This site asks a binder to solve two chemical problems at once: to cover exposed aromatic rings, and to satisfy the acidic side chains beside them, which are costly to take out of water without a polar partner. The target is a transcription factor zinc-finger domain-containing protein from Bacillaceae, possibly a single domain of it, and the binder is a nanobody. Every structure and outcome here is a model's prediction, untested by experiment.

Target sequence: MDVIPFSHTWPYERQFDDIYFQSCPFCGQENVLLNMKKSELNQALEGIKTSVNLPCCRGRLTILEADQDYFWTNKPLRKDEA

Starting nanobody: QVQLVESGGGLVQAGGSLRLSCAASGFTSSIKAMAWYRQAPGKEREWVAAITVGDGTTRYADSVKGRFTISRDNAKNTVYLQMNSLKPEDTAVYYCNVKSELSNGYVARYWGQGTQVTVSA

Numbering runs sequentially along each chain, with no antibody scheme. At the start, the binder's CDR loops cover target F6, Y70 and W72, while binder K99 and R109 meet the acidic target loop that carries D67 and D69. Each mutant is built on, and compared with, the best design so far, called the incumbent.

## Mutant 1: T52→D + V107→A

Should T52→D + V107→A be adopted, the target is predicted to be held far more weakly. In CDR2, binder T52 rests against target F6 and hydrogen-bonds to target Y70; aspartate does neither. In CDR3, alanine keeps the valine's contacts with target F6 and W72 and adds a backbone hydrogen bond to target I4. Other bonds rearrange, and binder D55 loses its salt bridge to target R78. A charge beside the aromatic rings is a plausible cost, though the mutations are not separated.

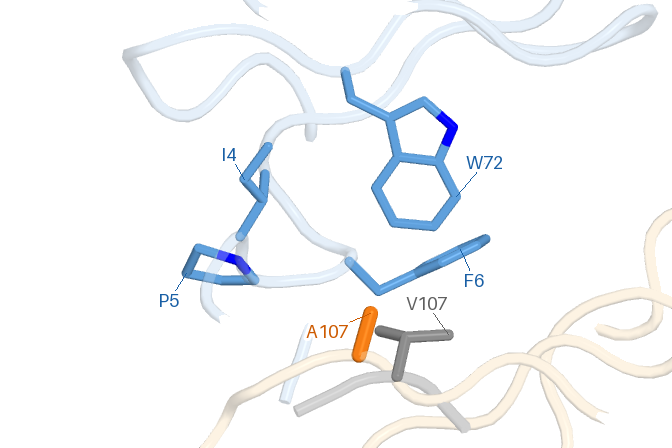
V107→A near target I4, P5, F6 and W72, with the old side chain gray, the new one orange and target residues blue. In every panel, a dashed line is a polar contact in that particular model; the text follows the consensus of the predictions, so the two can differ.

## Mutant 2: R59→M + K99→I

So, R59→M + K99→I versus the incumbent: the mutant is expected to bind much more weakly. Binder R59 in CDR2 hydrogen-bonds to target Y70 and the D69 backbone, and binder K99 in CDR3 forms salt bridges with target D67 and D69. The mutant has no reliable modelled placement, but its hydrophobic replacements would presumably leave those acids short of partners.

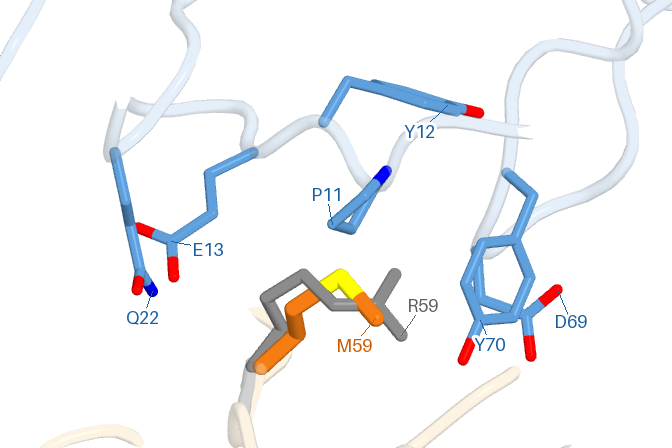
R59→M, overlaid on the earlier pose, near target P11, E13, D69 and Y70.

## Mutant 3: I51→V + Y106→P

Think of I51→V + Y106→P as a large downgrade to predicted binding. Binder position 51 only grazes target Y70 with either side chain. Proline sits more closely against target V3 than the tyrosine does, but binder E101 loses its packing with target P5. Proline may constrain CDR3 unfavorably; the contacts alone hardly explain so large a drop.

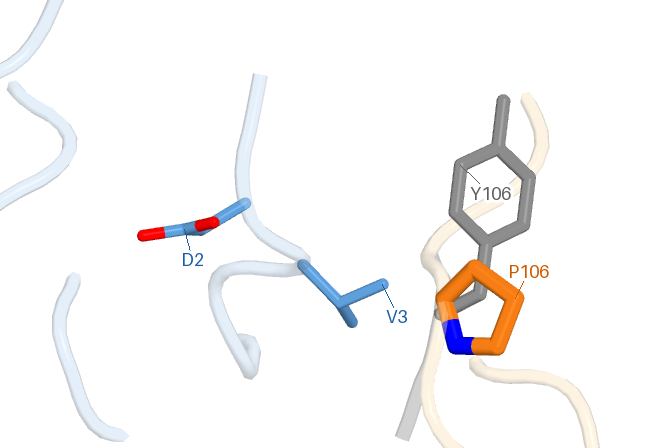
Y106→P beside target D2 and V3.

## Mutant 4: K32→Y + G54→S

Should K32→Y + G54→S be adopted, a far weaker hold on the target is expected. Binder K32 in CDR1 lies against target F6, and binder G54 in CDR2 just reaches target E81. No dependable complex emerges for the mutant. A rigid ring may fit poorly where a flexible lysine sits, but neither mutation is isolated.

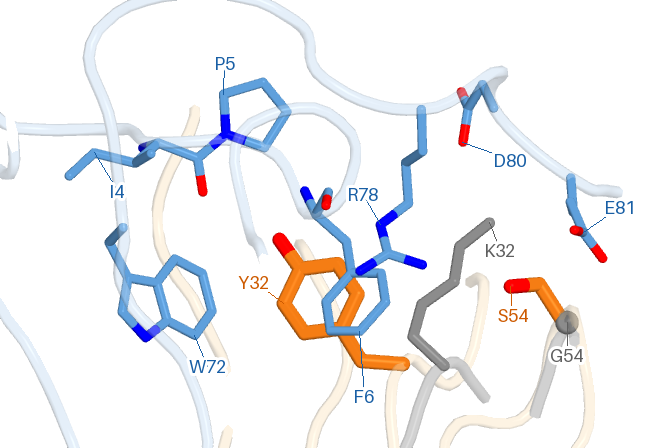
K32→Y + G54→S, overlaid on the earlier pose, near target F6, R78 and E81.

## Mutant 5: G54→S + R59→S

So, G54→S + R59→S versus the incumbent: the mutant is predicted to bind tighter. Binder S54 brushes target R78 and D80. Binder S59 gives up the arginine's contacts with target P11, D69 and Y70 but still touches target E13, which gains a backbone hydrogen bond with binder Y60. Binder K99 loses its packing against target Y70.

The smaller residue at 59 may let the neighboring backbone settle against the target, though either serine could be responsible. In hindsight, G54→S is tolerable and R59 is dispensable, which shifts suspicion toward K32→Y and K99→I in the earlier pairs. Both serines are carried forward in the new incumbent.

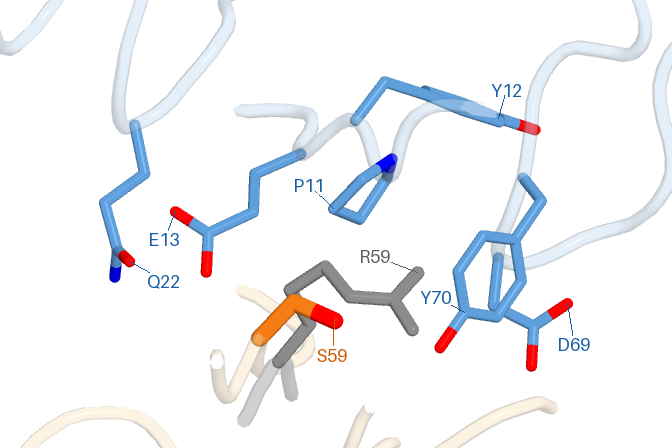
R59→S among target P11, E13, D69 and Y70.

## Mutant 6: A33→F + E101→A

Think of A33→F + E101→A as a steep downgrade to modelled binding. Binder A33 in CDR1 nestles against target F6 and Y70, while binder E101 in CDR3 touches target P5 and hydrogen-bonds to the F6 backbone. The new contacts cannot be assigned reliably. Phenylalanine may crowd the target's rings, and alanine has no side-chain group for hydrogen bonding.

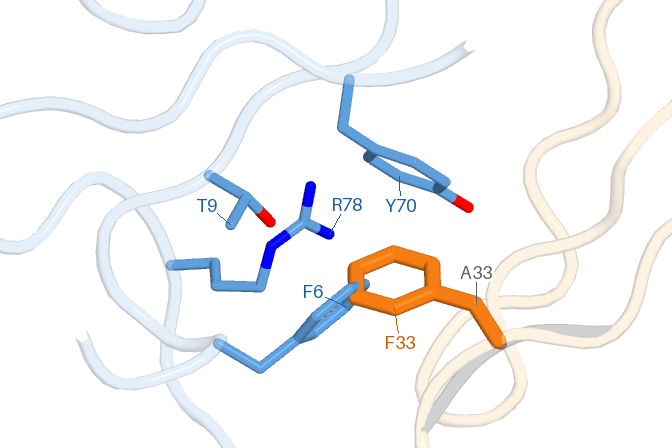
A33→F, overlaid on the earlier pose, near target F6 and Y70.

## Mutant 7: T58→P + N104→S

Should T58→P + N104→S be adopted, the computed grip on the target becomes much weaker. Binder T58 makes a backbone hydrogen bond with target Q22, whereas binder N104 only skims target V3. The mutant's placement is uncertain. Proline lacks an amide hydrogen and restricts the backbone, so it could disturb this stretch of CDR2.

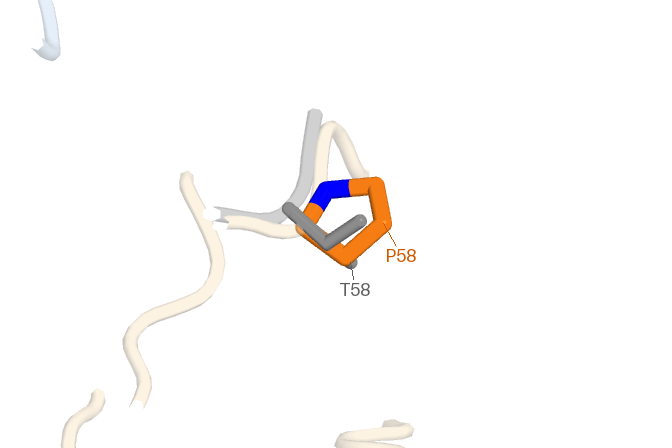
T58→P, overlaid on the earlier pose, with no target residue near enough to draw.

## Mutant 8: A33→V + T52→I

So, A33→V + T52→I versus the incumbent: predicted binding is far weaker. Binder A33 and T52 both touch target F6 and Y70, and their replacements yield no trustworthy pose. Extra hydrophobic bulk might seem suited to aromatic rings, but space here is probably limited, and isoleucine cannot reproduce the threonine's hydrogen bond.

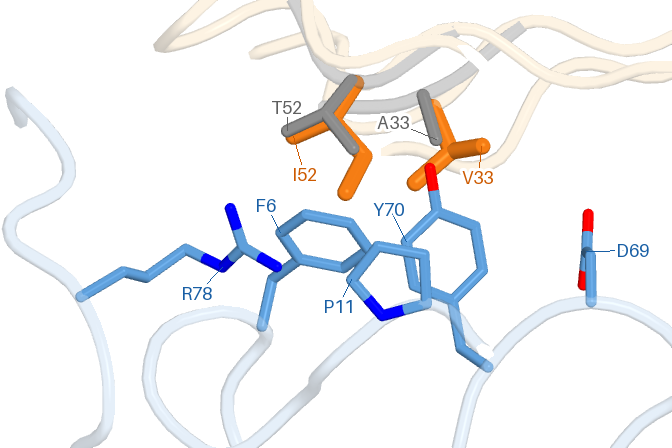
A33→V + T52→I, overlaid on the earlier pose, near target F6, P11 and Y70.

## Mutant 9: T52→W + E101→S

Think of T52→W + E101→S as a major downgrade to expected affinity. The incumbent uses these positions to hydrogen-bond with target Y70 and the target F6 backbone. With the mutant complex unresolved, the explanation is an inference: tryptophan may be too large for the first role and serine too short for the second.

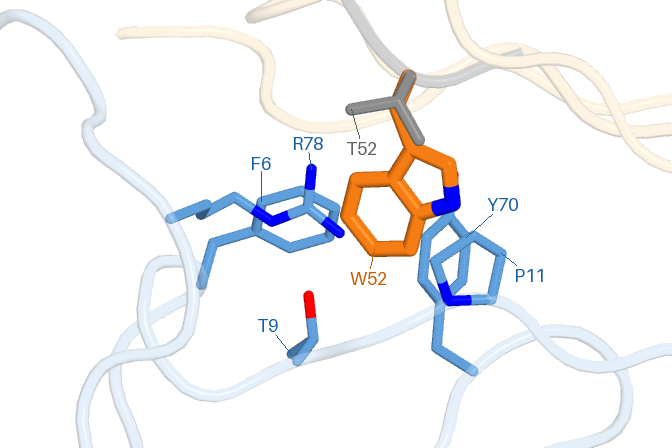
T52→W, overlaid on the earlier pose, near target F6, Y70 and R78.

## Mutant 10: S54→G + D55→R

Should S54→G + D55→R be adopted, the target is expected to be held much more loosely. In this incumbent, binder S54 and D55 make only glancing contact with target R78, and the mutant finds no convincing pose. Such light contacts explain little, although swapping an acid for arginine near a target arginine could introduce repulsion.

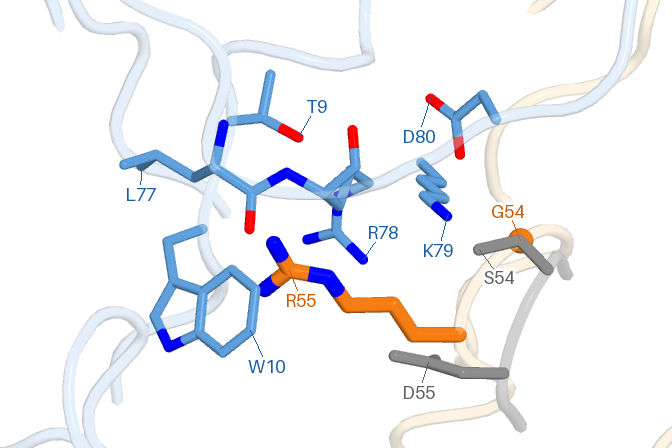
S54→G + D55→R, overlaid on the earlier pose, near target R78, K79 and D80.

## Mutant 11: S54→A + V107→P

So, S54→A + V107→P versus the incumbent: the mutant is computed to bind far more weakly. Binder S54 sits at the edge of the interface, while binder V107 covers target F6 and W72. Where the replacements lie is unclear. Proline may bend CDR3 away from those rings, and the lost serine hydroxyl could also matter.

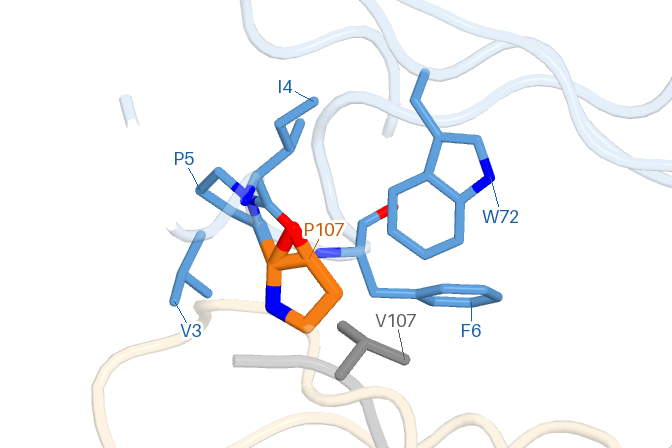
V107→P near target I4, P5, F6 and W72.

## Mutant 12: A35→V + T52→S

Think of A35→V + T52→S as a large predicted downgrade. Binder A35 lies just within reach of target D69, and binder T52 engages target F6 and Y70. No settled pose results, although both mutations are conservative. Serine keeps the hydroxyl but drops a methyl that may supply packing, while valine may crowd its surroundings.

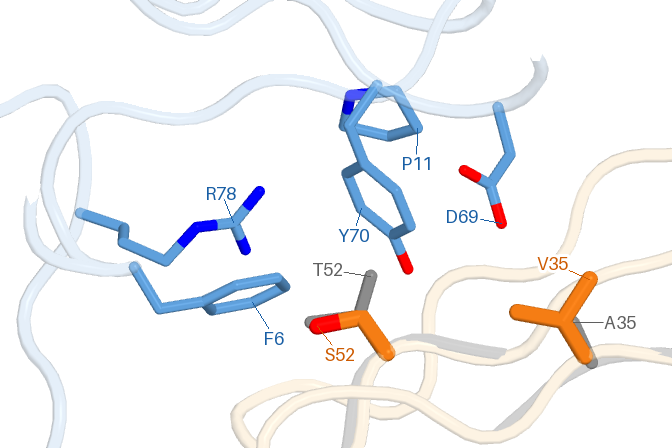
A35→V + T52→S, overlaid on the earlier pose, near target F6, D69 and Y70.

## Mutant 13: A50→S + I51→R

Should A50→S + I51→R be adopted, the target is predicted to be held more tightly. In CDR2, binder A50 offers target D69 only a methyl group; serine keeps that contact and adds a hydrogen bond. Binder R51, like the isoleucine, scarcely reaches target Y70.

Giving the carboxylate a donor with little added bulk is the likeliest explanation, although the arginine's charge could also help near an acidic surface. Both mutations join S54 and S59 in the new incumbent.

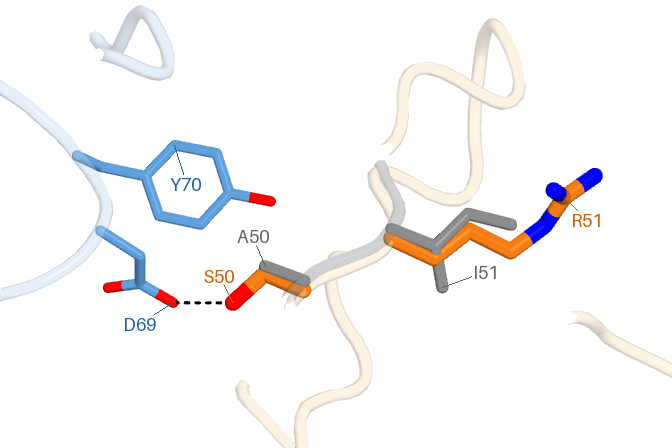
A50→S + I51→R beside target D69 and Y70.

## Mutant 14: T58→Q + Y106→E

So, T58→Q + Y106→E versus the incumbent: modelled binding is much weaker. Binder T58 has a backbone hydrogen bond with target Q22, which glutamine could in principle keep, and binder Y106 lightly touches target V3. The mutant cannot be placed with confidence, and the old contacts do not explain the loss.

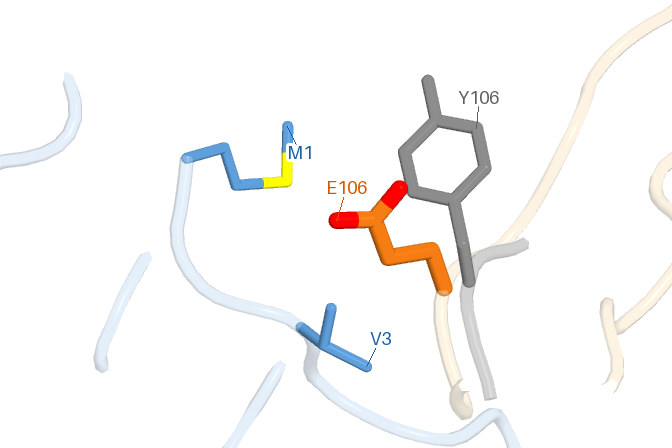
Y106→E, overlaid on the earlier pose, near target M1 and V3.

## Mutant 15: S30→H + K32→I

Think of S30→H + K32→I as a sharp downgrade to computed binding. Binder S30 has no lasting target contact, but binder K32 now pairs with target E81 as well as lying against target F6. The mutant's pose is undetermined. Isoleucine cannot form that salt bridge, which may account for part of the drop.

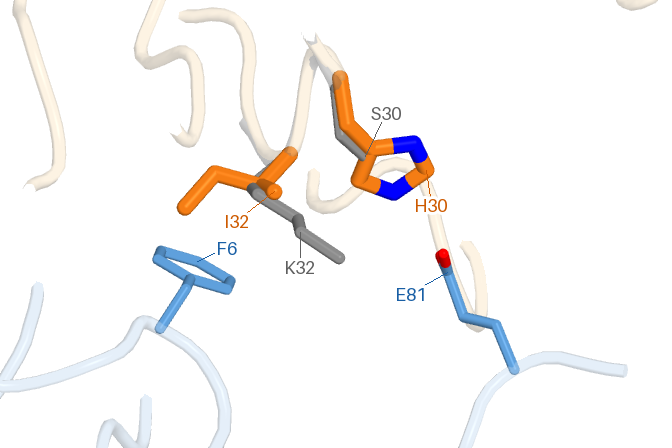
S30→H + K32→I, overlaid on the earlier pose, near target F6 and E81.

## Mutant 16: S54→K + E101→Y

Should S54→K + E101→Y be adopted, the predicted hold is far weaker. Binder S54 now rests against target E81, so lysine might seem a natural partner, yet no credible complex appears. Tyrosine may be unable to match the fit of binder E101 against target P5 and the F6 backbone, or the lysine may be too long.

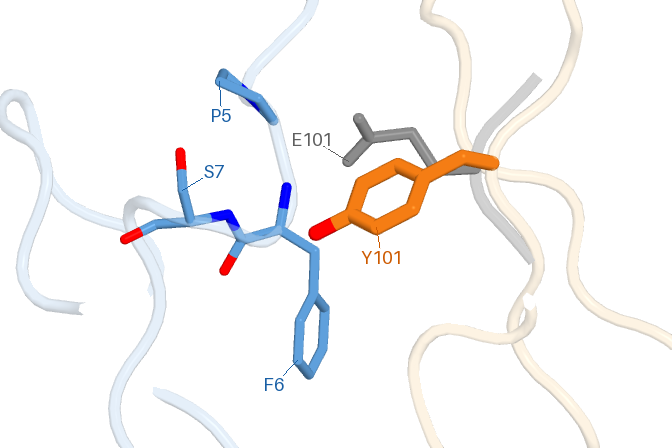
E101→Y, overlaid on the earlier pose, near target P5, F6 and S7.

## Mutant 17: R51→M + T57→F

So, R51→M + T57→F versus the incumbent: the mutant is expected to bind much more weakly. Binder R51 and T57 graze target Y70 and P11, respectively, and neither replacement keeps a consistent contact. The pose shifts, and the salt bridge between binder D55 and target R78, present in this incumbent, is lost. This suggests an indirect effect through the shape of CDR2.

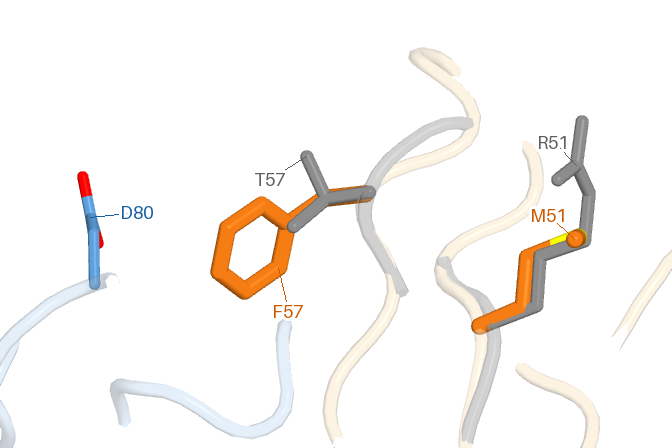
R51→M + T57→F near target D80, with the old binder overlaid on the new pose.

## The best design and its interface

The best design overall is mutant 13, which carries A50→S + I51→R + G54→S + R59→S and is predicted to bind more tightly than the start, with a confidently modelled interface.

Final nanobody: QVQLVESGGGLVQAGGSLRLSCAASGFTSSIKAMAWYRQAPGKEREWVASRTVSDGTTSYADSVKGRFTISRDNAKNTVYLQMNSLKPEDTAVYYCNVKSELSNGYVARYWGQGTQVTVSA

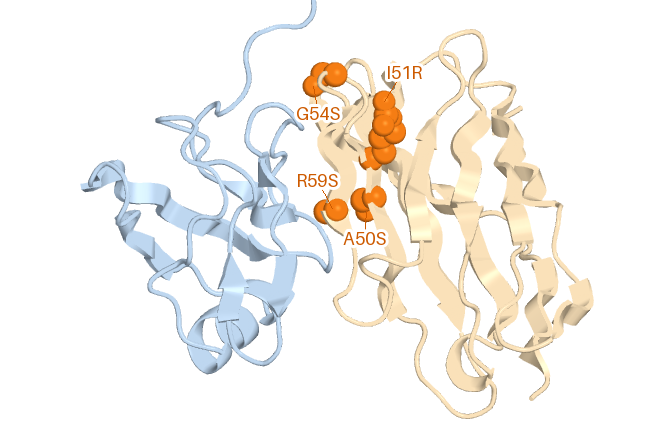
The whole final complex, with the target pale blue, the binder pale orange and side chains that differ from the start as orange spheres.

Over the target's aromatic patch, the predictions favor compact side chains: binder A33 and T52 against target F6 and Y70, with the threonine supplying a hydrogen bond, and binder V107 against target P5, F6 and W72. Binder E101 secures the adjacent target backbone.

For the target's acids, they favor positive charges and hydrogen-bond donors. Binder K99 pairs with target D67 and D69, binder R109 with target D67, and binder S50 with target D69. Farther out, binder K32 and K65 meet target E81 and E13, respectively, while binder D55 answers the positive charge of target R78. Serines suit binder positions 54 and 59, and the framework contributes through binder W47 on target Q68 and D69 and binder Y60 at target E13.

The predictions disfavor mutants that add bulk at binder 33, replace binder T52 or E101, remove the charges of binder K32, D55 or K99, or put proline at binder 58, 106 or 107. Even lightly contacting loop positions cannot be assumed free to vary. Because every mutant changes two residues, these preferences are firmer for the pairs than for any single mutation.